Client: Which surface does the binder cover on this target, the nickel uptake substrate-specific transmembrane region from Gemmata?

The target sequence: MPRRYLIALPFVALIAGCGERQPEFAVVEGTITRNGRPAAHIEVAFYADENTQGPRTSGTTDANGRYQLLTETGQVGAVAGRYRVCLYDRAPALLVSANRLSLTPAQAQKLPAEVAAKLPSTNGRSSSRVPDPYTRPWETPLRAEVRPGTQALDFQIP

The starting minibinder: SELSPEEWDDFLAVLFDQLYDVIEEIARRPGARARRILRALADFFEDLGSRRYAREIRAAARRVRR

Co-folded model of the target and the binder:
Amino acid sequence: MPRRYLIALPFVALIAGCGERQPEFAVVEGTITRNGRPAAHIEVAFYADENTQGPRTSGTTDANGRYQLLTETGQVGAVAGRYRVCLYDRAPALLVSANRLSLTPAQAQKLPAEVAAKLPSTNGRSSSRVPDPYTRPWETPLRAEVRPGTQALDFQIP
Amino acid sequence: SELSPEEWDDFLAVLFDQLYDVIEEIARRPGARARRILRALADFFEDLGSRRYAREIRAAARRVRR
């Protein structure tokens, strides 16, 4: 019985069809501005277009309006391709937390009354710094093309 | 739990951003009352630990016409 028959079966089962190409992730960072100023606590989310096979990737801006994209699994960046870009104002949740946990009553009383009356309500519907269409992947006017390597992609909140 | 130092800086930046239009509207008003409101707001930010935003608001107060 030829030994060569036993060797042929393992090679077909194990080798050529099993490997997947791993997509290379580009590093994407940038700045979000509003009124010509850095906008803090804005979530920037990239949703792949139909022709791009990449996971959703996002980042939230710091006090200088700077973000870096990470996927839900913590992978840095985005697969190269085309994206619809959404912006989400995450400040209302931060302000609710700060109002409950971070400002003392004495600190809150130092805010001038006329100014305090103009702060967004924690339960107000229109407190967002971001216009509604920008929060929806199918309505957002924002587009990005991600190329291999490292890049900065900046956006302005109208 | 309380905000981390980084989260506190984000809170101050957001608060200033949300007040930016109000600050500029008050700064366009003439008179000592508008100036006093802006100085009180600058003191509020300084007491919260932001000399940066306090300085910007004091600059706005100086722009108030007499």
């Amino acid at each position: 019985m030829p030994r060569r028959y036993l060797i042929a079966l393992p090679f077909v089962a194990l080798i050529a069809g099993c490997g997947e190409r791993q997509p290379e992730f580009a590093v994407v960072e940038g700045t979000i501005t509003r009124n010509g100023r850095p906008a803090a606590h804005i979530e920037v989310a990239f949703y792949a277009d139909e022709n791009t096979q990449g996971p959703r990737t996002s980042g939230t801006t710091d006090a200088n309006g700077r973000y870096q994209l990470l996927t839900e699994t913590g992978q840095v960046g985005a697969v190269a391709g085309r994206y619809r870009v959404c912006l989400y104002d995450r400040a209302p949740a931060l302000l609710v937390s700060a109002n409950r946990l971070s400002l003392t009553p004495a600190q809150a009383q130092k805010l001038p009354a006329e100014v305090a009356a103009k702060l967004p309500s924690t339960n107000g519907r229109s407190s967002s710094r971001v216009p509604d269409p920008y929060t929806r992947p199918w309505e957002t006017p924002l587009r990005a093309e991600v190329r291999p390597g490292t890049q900065a992609l900046d956006f302005q909140i109208p | 739990s309380e905000l981390s130092p980084e989260e506190w800086d984000d809170f101050l930046a957001v608060l200033f951003d949300q007040l930016y239009d109000v600050i500029e509207e008050i700064a366009r008003r003439p008179g000592a009352r508008a100036r006093r409101i802006l100085r009180a707001l600058a003191d509020f930010f300084e007491d919260l630990g932001s000399r940066r935003y306090a300085r910007e608001i004091r600059a706005a107060a100086r722009r108030v016409r007499r």

Consultant: It covers a helical stretch rich in leucines, including target Leu95, Leu103 and Leu111, and a neighbouring patch of loops and strands bearing Arg34, Arg37 and His41. All structures and binding effects here are computed, not observed. Edited residues are the binder's, and the partners they touch are the target's.

Client: The first variant has glycine in place of Ala40, which grazes Pro112, and tyrosine in place of Leu48, which rests on Leu103 and Gln107. Does that compromise binding?

Consultant: Yes, severely, by prediction, and no reliable bound arrangement emerges. Glycine may loosen the second helix, or tyrosine may fit poorly.

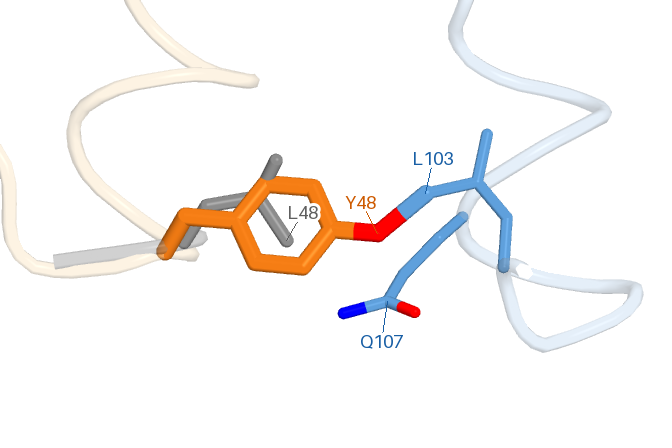
Tyrosine in place of Leu48 near target Leu103 and Gln107, with the old side chain gray, the new orange and the target's residues blue. Throughout, dashed lines are the polar contacts of just the one model drawn; a bond that most other predictions lack is treated as absent in the text.

Client: Take alanine in place of Val14, which nestles against target Ala40, Ala91, Leu95 and Arg129, with glutamate in place of Tyr20, which touches Asn35 and Arg37. Which way does affinity shift?

Consultant: Downward, in the model. Glu20 forms a salt bridge with Arg37, but Ala14 reaches only His41 and Leu95. Lost packing at either position may outweigh the charge pair.

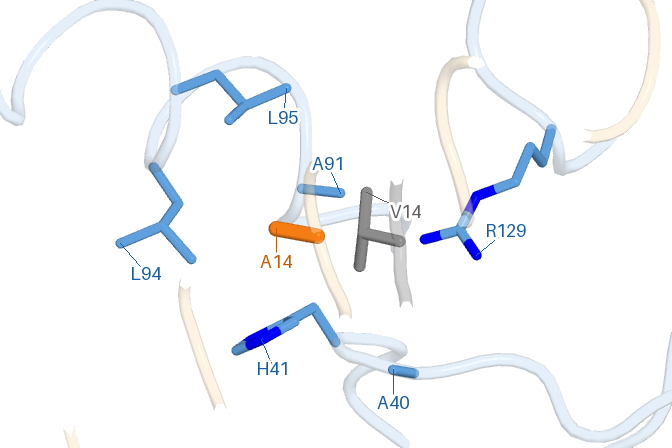
Alanine in place of Val14, with target Ala40, Ala91 and Leu95.

Client: Next come valine in place of Leu3, which touches Ala98, lysine in place of Val14, and phenylalanine in place of Leu15, which brushes Leu119. Is affinity lost or gained?

Consultant: A loss is predicted, and the binder shifts. Val3 meets Leu101 and Phe15 reaches Leu94, Leu103 and Leu111, but Lys14 finds no lasting partner. A charge probably suits that largely nonpolar spot poorly.

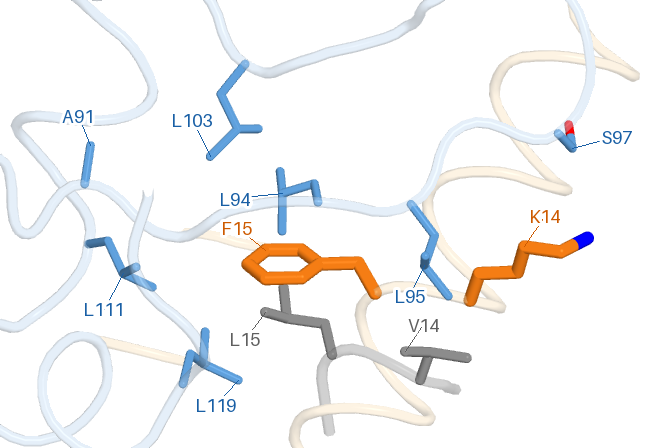
Lysine in place of Val14 and phenylalanine in place of Leu15, with target Leu94, Leu95 and Leu111.

Client: Consider aspartate in place of Glu2, which has no regular partner, phenylalanine in place of Leu41, which lies against Pro112 and Val115, and asparagine in place of Arg52, which grazes Asn64. Is association disrupted?

Consultant: Yes, weaker association is expected. Asp2 pairs with Arg100, but Phe41 keeps only Val115 and Asn52 loses touch. The ring may be too bulky there.

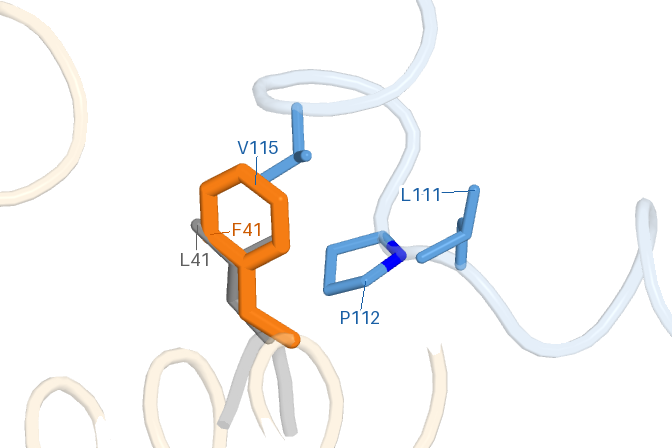
Phenylalanine in place of Leu41, with target Pro112 and Val115.

Client: Is binding worse or better with aspartate in place of Glu2, isoleucine in place of Val14, and tyrosine in place of Phe16, which leans on Arg37?

Consultant: Neither; it is predicted to be about the same. Asp2 stays free, Ile14 touches Ala40, His41 and Ala91, and Tyr16 keeps Arg37. Similar side chains apparently do similar jobs.

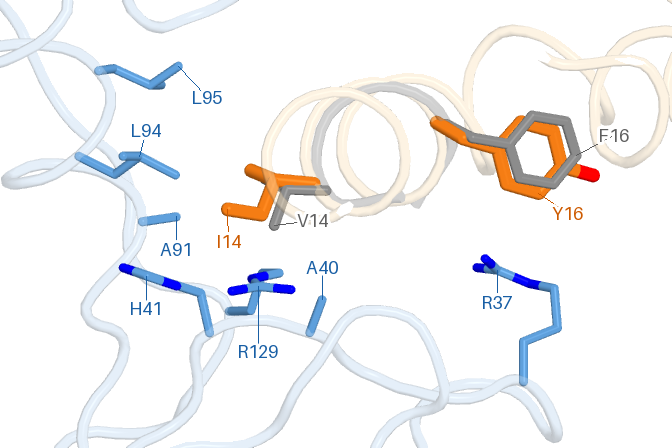
Isoleucine in place of Val14 and tyrosine in place of Phe16, with target Arg37, Ala40 and Ala91.

Client: Does aspartate in place of both Glu2 and Leu48, the partner of Leu103 and Gln107, compromise binding?

Consultant: Yes, in the model. Asp2 just brushes Leu101, while Asp48 leaves Leu103 and only skims Gln107 and Lys110. Losing that hydrophobic contact is the likely cost.

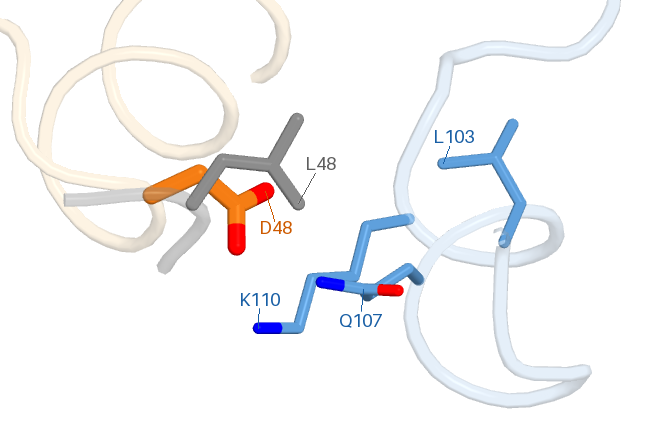
Aspartate in place of Leu48, with target Leu103, Gln107 and Lys110.

Client: Which way does affinity move with proline in place of Val22, which touches Lys118?

Consultant: Downward, by prediction. Pro22 still touches Lys118, so the contacts offer no explanation.

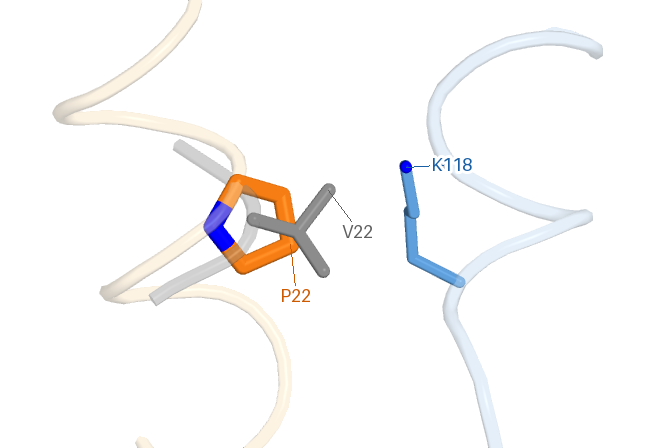
Proline in place of Val22, with target Lys118.

Client: Does arginine in place of Ile37, which skims Pro112, Glu114 and Val115, lose or gain affinity?

Consultant: Computed affinity is about level. The arginine forms a salt bridge with Glu114, but binder Leu19 lets go of Leu119 as nearby packing rearranges, perhaps cancelling the benefit.

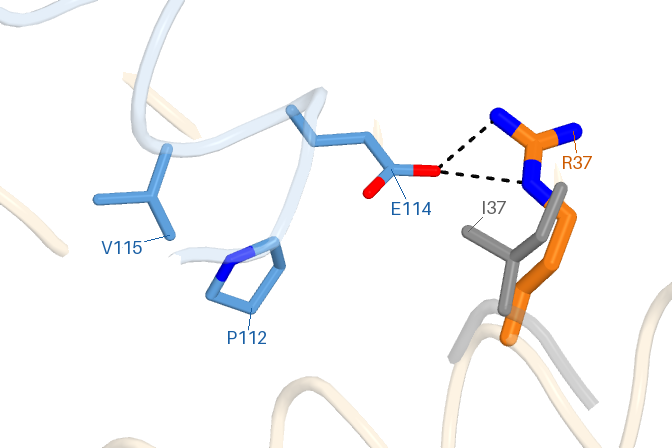
Arginine in place of Ile37, with target Pro112, Glu114 and Val115.

Client: Try tyrosine in place of the unengaged Glu2 and phenylalanine in place of Tyr53, which grazes Arg37 and Ala63. Is association disrupted?

Consultant: No, it is predicted to be essentially unaffected. Neither new residue holds the target, suggesting both positions are peripheral.

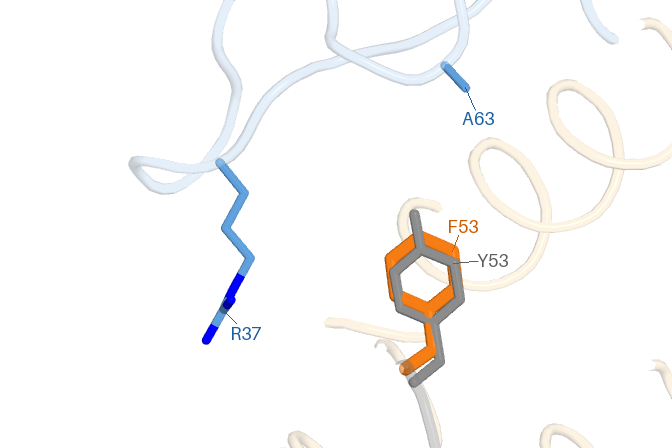
Phenylalanine in place of Tyr53, with target Arg37 and Ala63.

Client: Asp10 touches Asp62 and hydrogen-bonds to the backbone of Ala63. Is binding worse or better with valine in place of Asp10?

Consultant: Better, by prediction, and this becomes the baseline. Val10 sits against His41, Asp62 and Ala63. Added packing and the removal of a negative charge beside Asp62 probably outweigh the lost hydrogen bond.

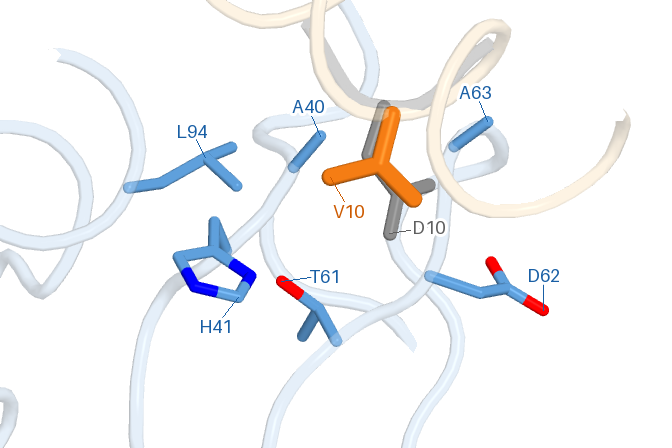
Valine in place of Asp10, with target His41, Asp62 and Ala63.

Client: Now take isoleucine in place of Val14, still against Ala40, Ala91 and Leu95, asparagine in place of Asp47, which pairs with Lys110, and alanine in place of Leu48, on Leu103 and Gln107. Is binding compromised?

Consultant: Yes, the model says so. Ile14 adds His41, but Asn47 and Ala48 both disengage. Isoleucine was tolerated earlier, so those losses are the likelier cause.

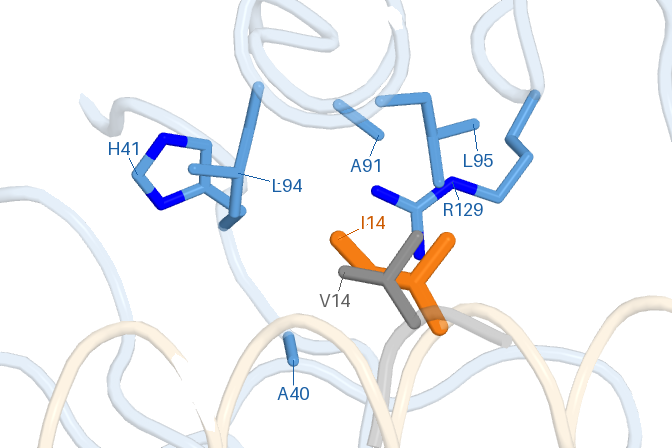
Isoleucine in place of Val14, with target Ala40, His41, Ala91 and Leu95.

Client: Where does affinity go with tyrosine in place of both Phe16 and Leu48, plus lysine in place of Tyr20? Phe16 and Tyr20 both lean on Arg37, and Leu48 is as before.

Consultant: Sharply downward, by prediction. Tyr16 loses Arg37, and Lys20 brings a like charge close to it. Tyr48 keeps leucine's partners and hydrogen-bonds to Gln107, yet both variants carrying it fare badly. Repulsion and bulk may each contribute.

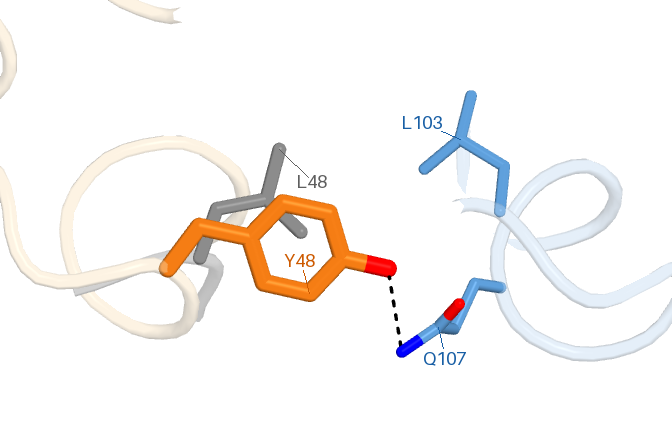
Tyrosine in place of Leu48, with target Leu103 and Gln107.

Client: Is affinity lost or gained with alanine in place of Val10, which covers His41, Asp62 and Ala63, and proline in place of Val22, beside Lys118?

Consultant: The model expects a loss. Pro22 keeps Lys118, while Ala10 only grazes its neighbours and is probably too small. Either edit could be responsible.

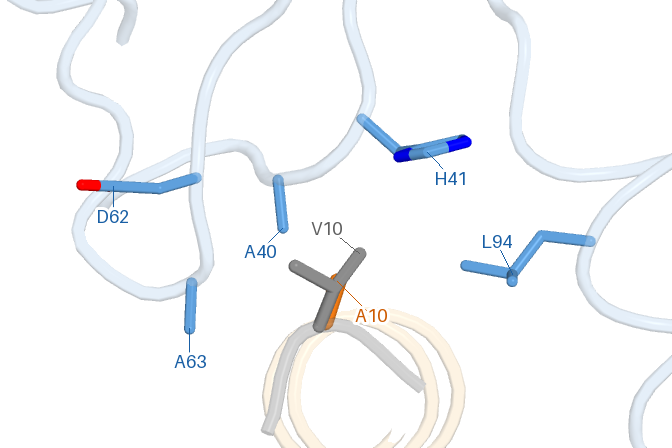
Alanine in place of Val10, with target His41, Asp62 and Ala63.

Client: Asp21 pairs with Arg34 and hydrogen-bonds to Asn35, and Ile37 now touches Pro112. Do glutamate in place of Asp21 and arginine in place of Ile37 disrupt association?

Consultant: No, they are predicted to promote it, and both join the baseline. Glu21 keeps both interactions, and the arginine pairs with Glu114. Complementary charges plausibly help, but arginine alone was neutral earlier, so the credit is uncertain.

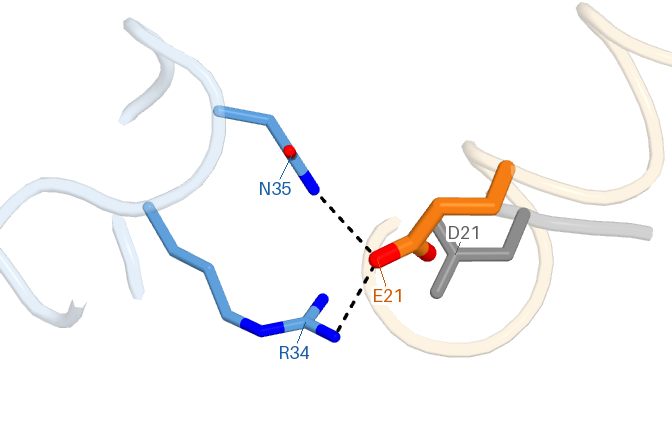
Glutamate in place of Asp21, with target Arg34 and Asn35.

Client: Val22 now touches Glu114, Leu41 touches Pro112 and Glu114, and Ala59 is free. Is binding worse or better with proline in place of both Val22 and Leu41, and arginine in place of Ala59?

Consultant: Better, in the model, and all three carry forward. Pro22 meets Glu114, Val115 and Lys118, Pro41 meets Leu111 and Pro112, and Arg59 stays free. Binder Leu19 regains Leu119, though Glu21 loses its salt bridge. Prolines can bend helices and may reseat these two; Pro22 alone was unfavorable earlier, so context seems to matter.

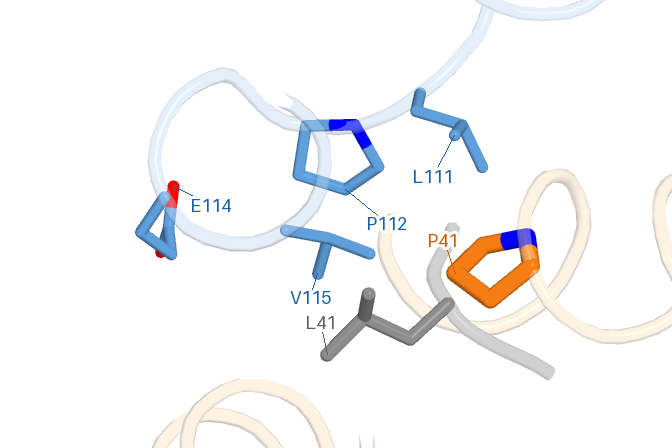
Proline in place of Leu41, with target Leu111 and Pro112.

Client: Does glutamate in place of Leu48, which rests on Leu103, compromise binding?

Consultant: Yes, the predicted drop is large. Glu48 only brushes Ser102 and Gln107, and binder Phe44 loses Gln107 and Leu119. A charge here probably unsettles the hydrophobic cluster.

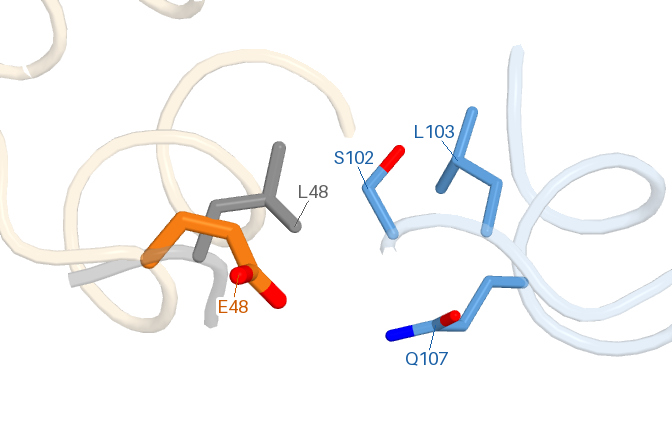
Glutamate in place of Leu48, with target Ser102, Leu103 and Gln107.

Client: Which design is best overall?

Consultant: The one carrying Val10, Glu21, Pro22, Arg37, Pro41 and Arg59, with predicted binding far better than the start: SELSPEEWDVFLAVLFDQLYEPIEEIARRPGARARRRLRAPADFFEDLGSRRYAREIRRAARRVRR

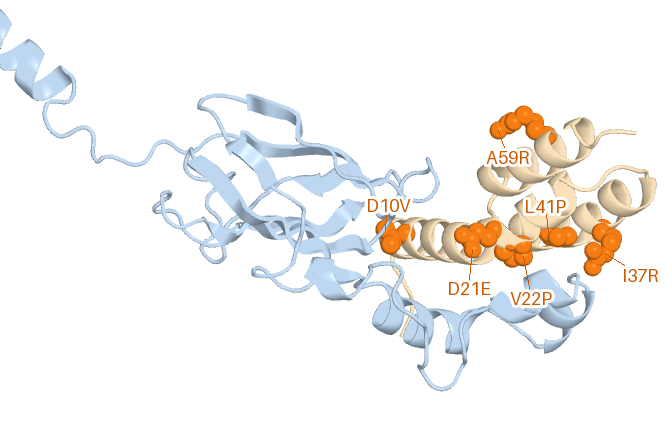
The final complex, with the target pale blue, the binder pale orange and the changed side chains as orange spheres.

Client: What does this target want from a binder?

Consultant: The predictions favor a hydrophobic core, with binder Phe11, Leu19, Phe44 and Leu48 against the target's leucines. They favor valine at binder position 10 and valine or isoleucine at 14. Around that core, binder Asp17 pairs with target Arg34 and Arg129, binder Arg37 with target Glu114, and binder Phe16, Tyr20 and Glu56 engage target Arg37. The prolines at 22 and 41 are supported only together, alongside Arg59.

Avoid replacing Leu48, especially with an acidic residue. On the evidence of combined edits, also avoid alanine at 10 or 14, lysine at 14 or 20, and phenylalanine at 41.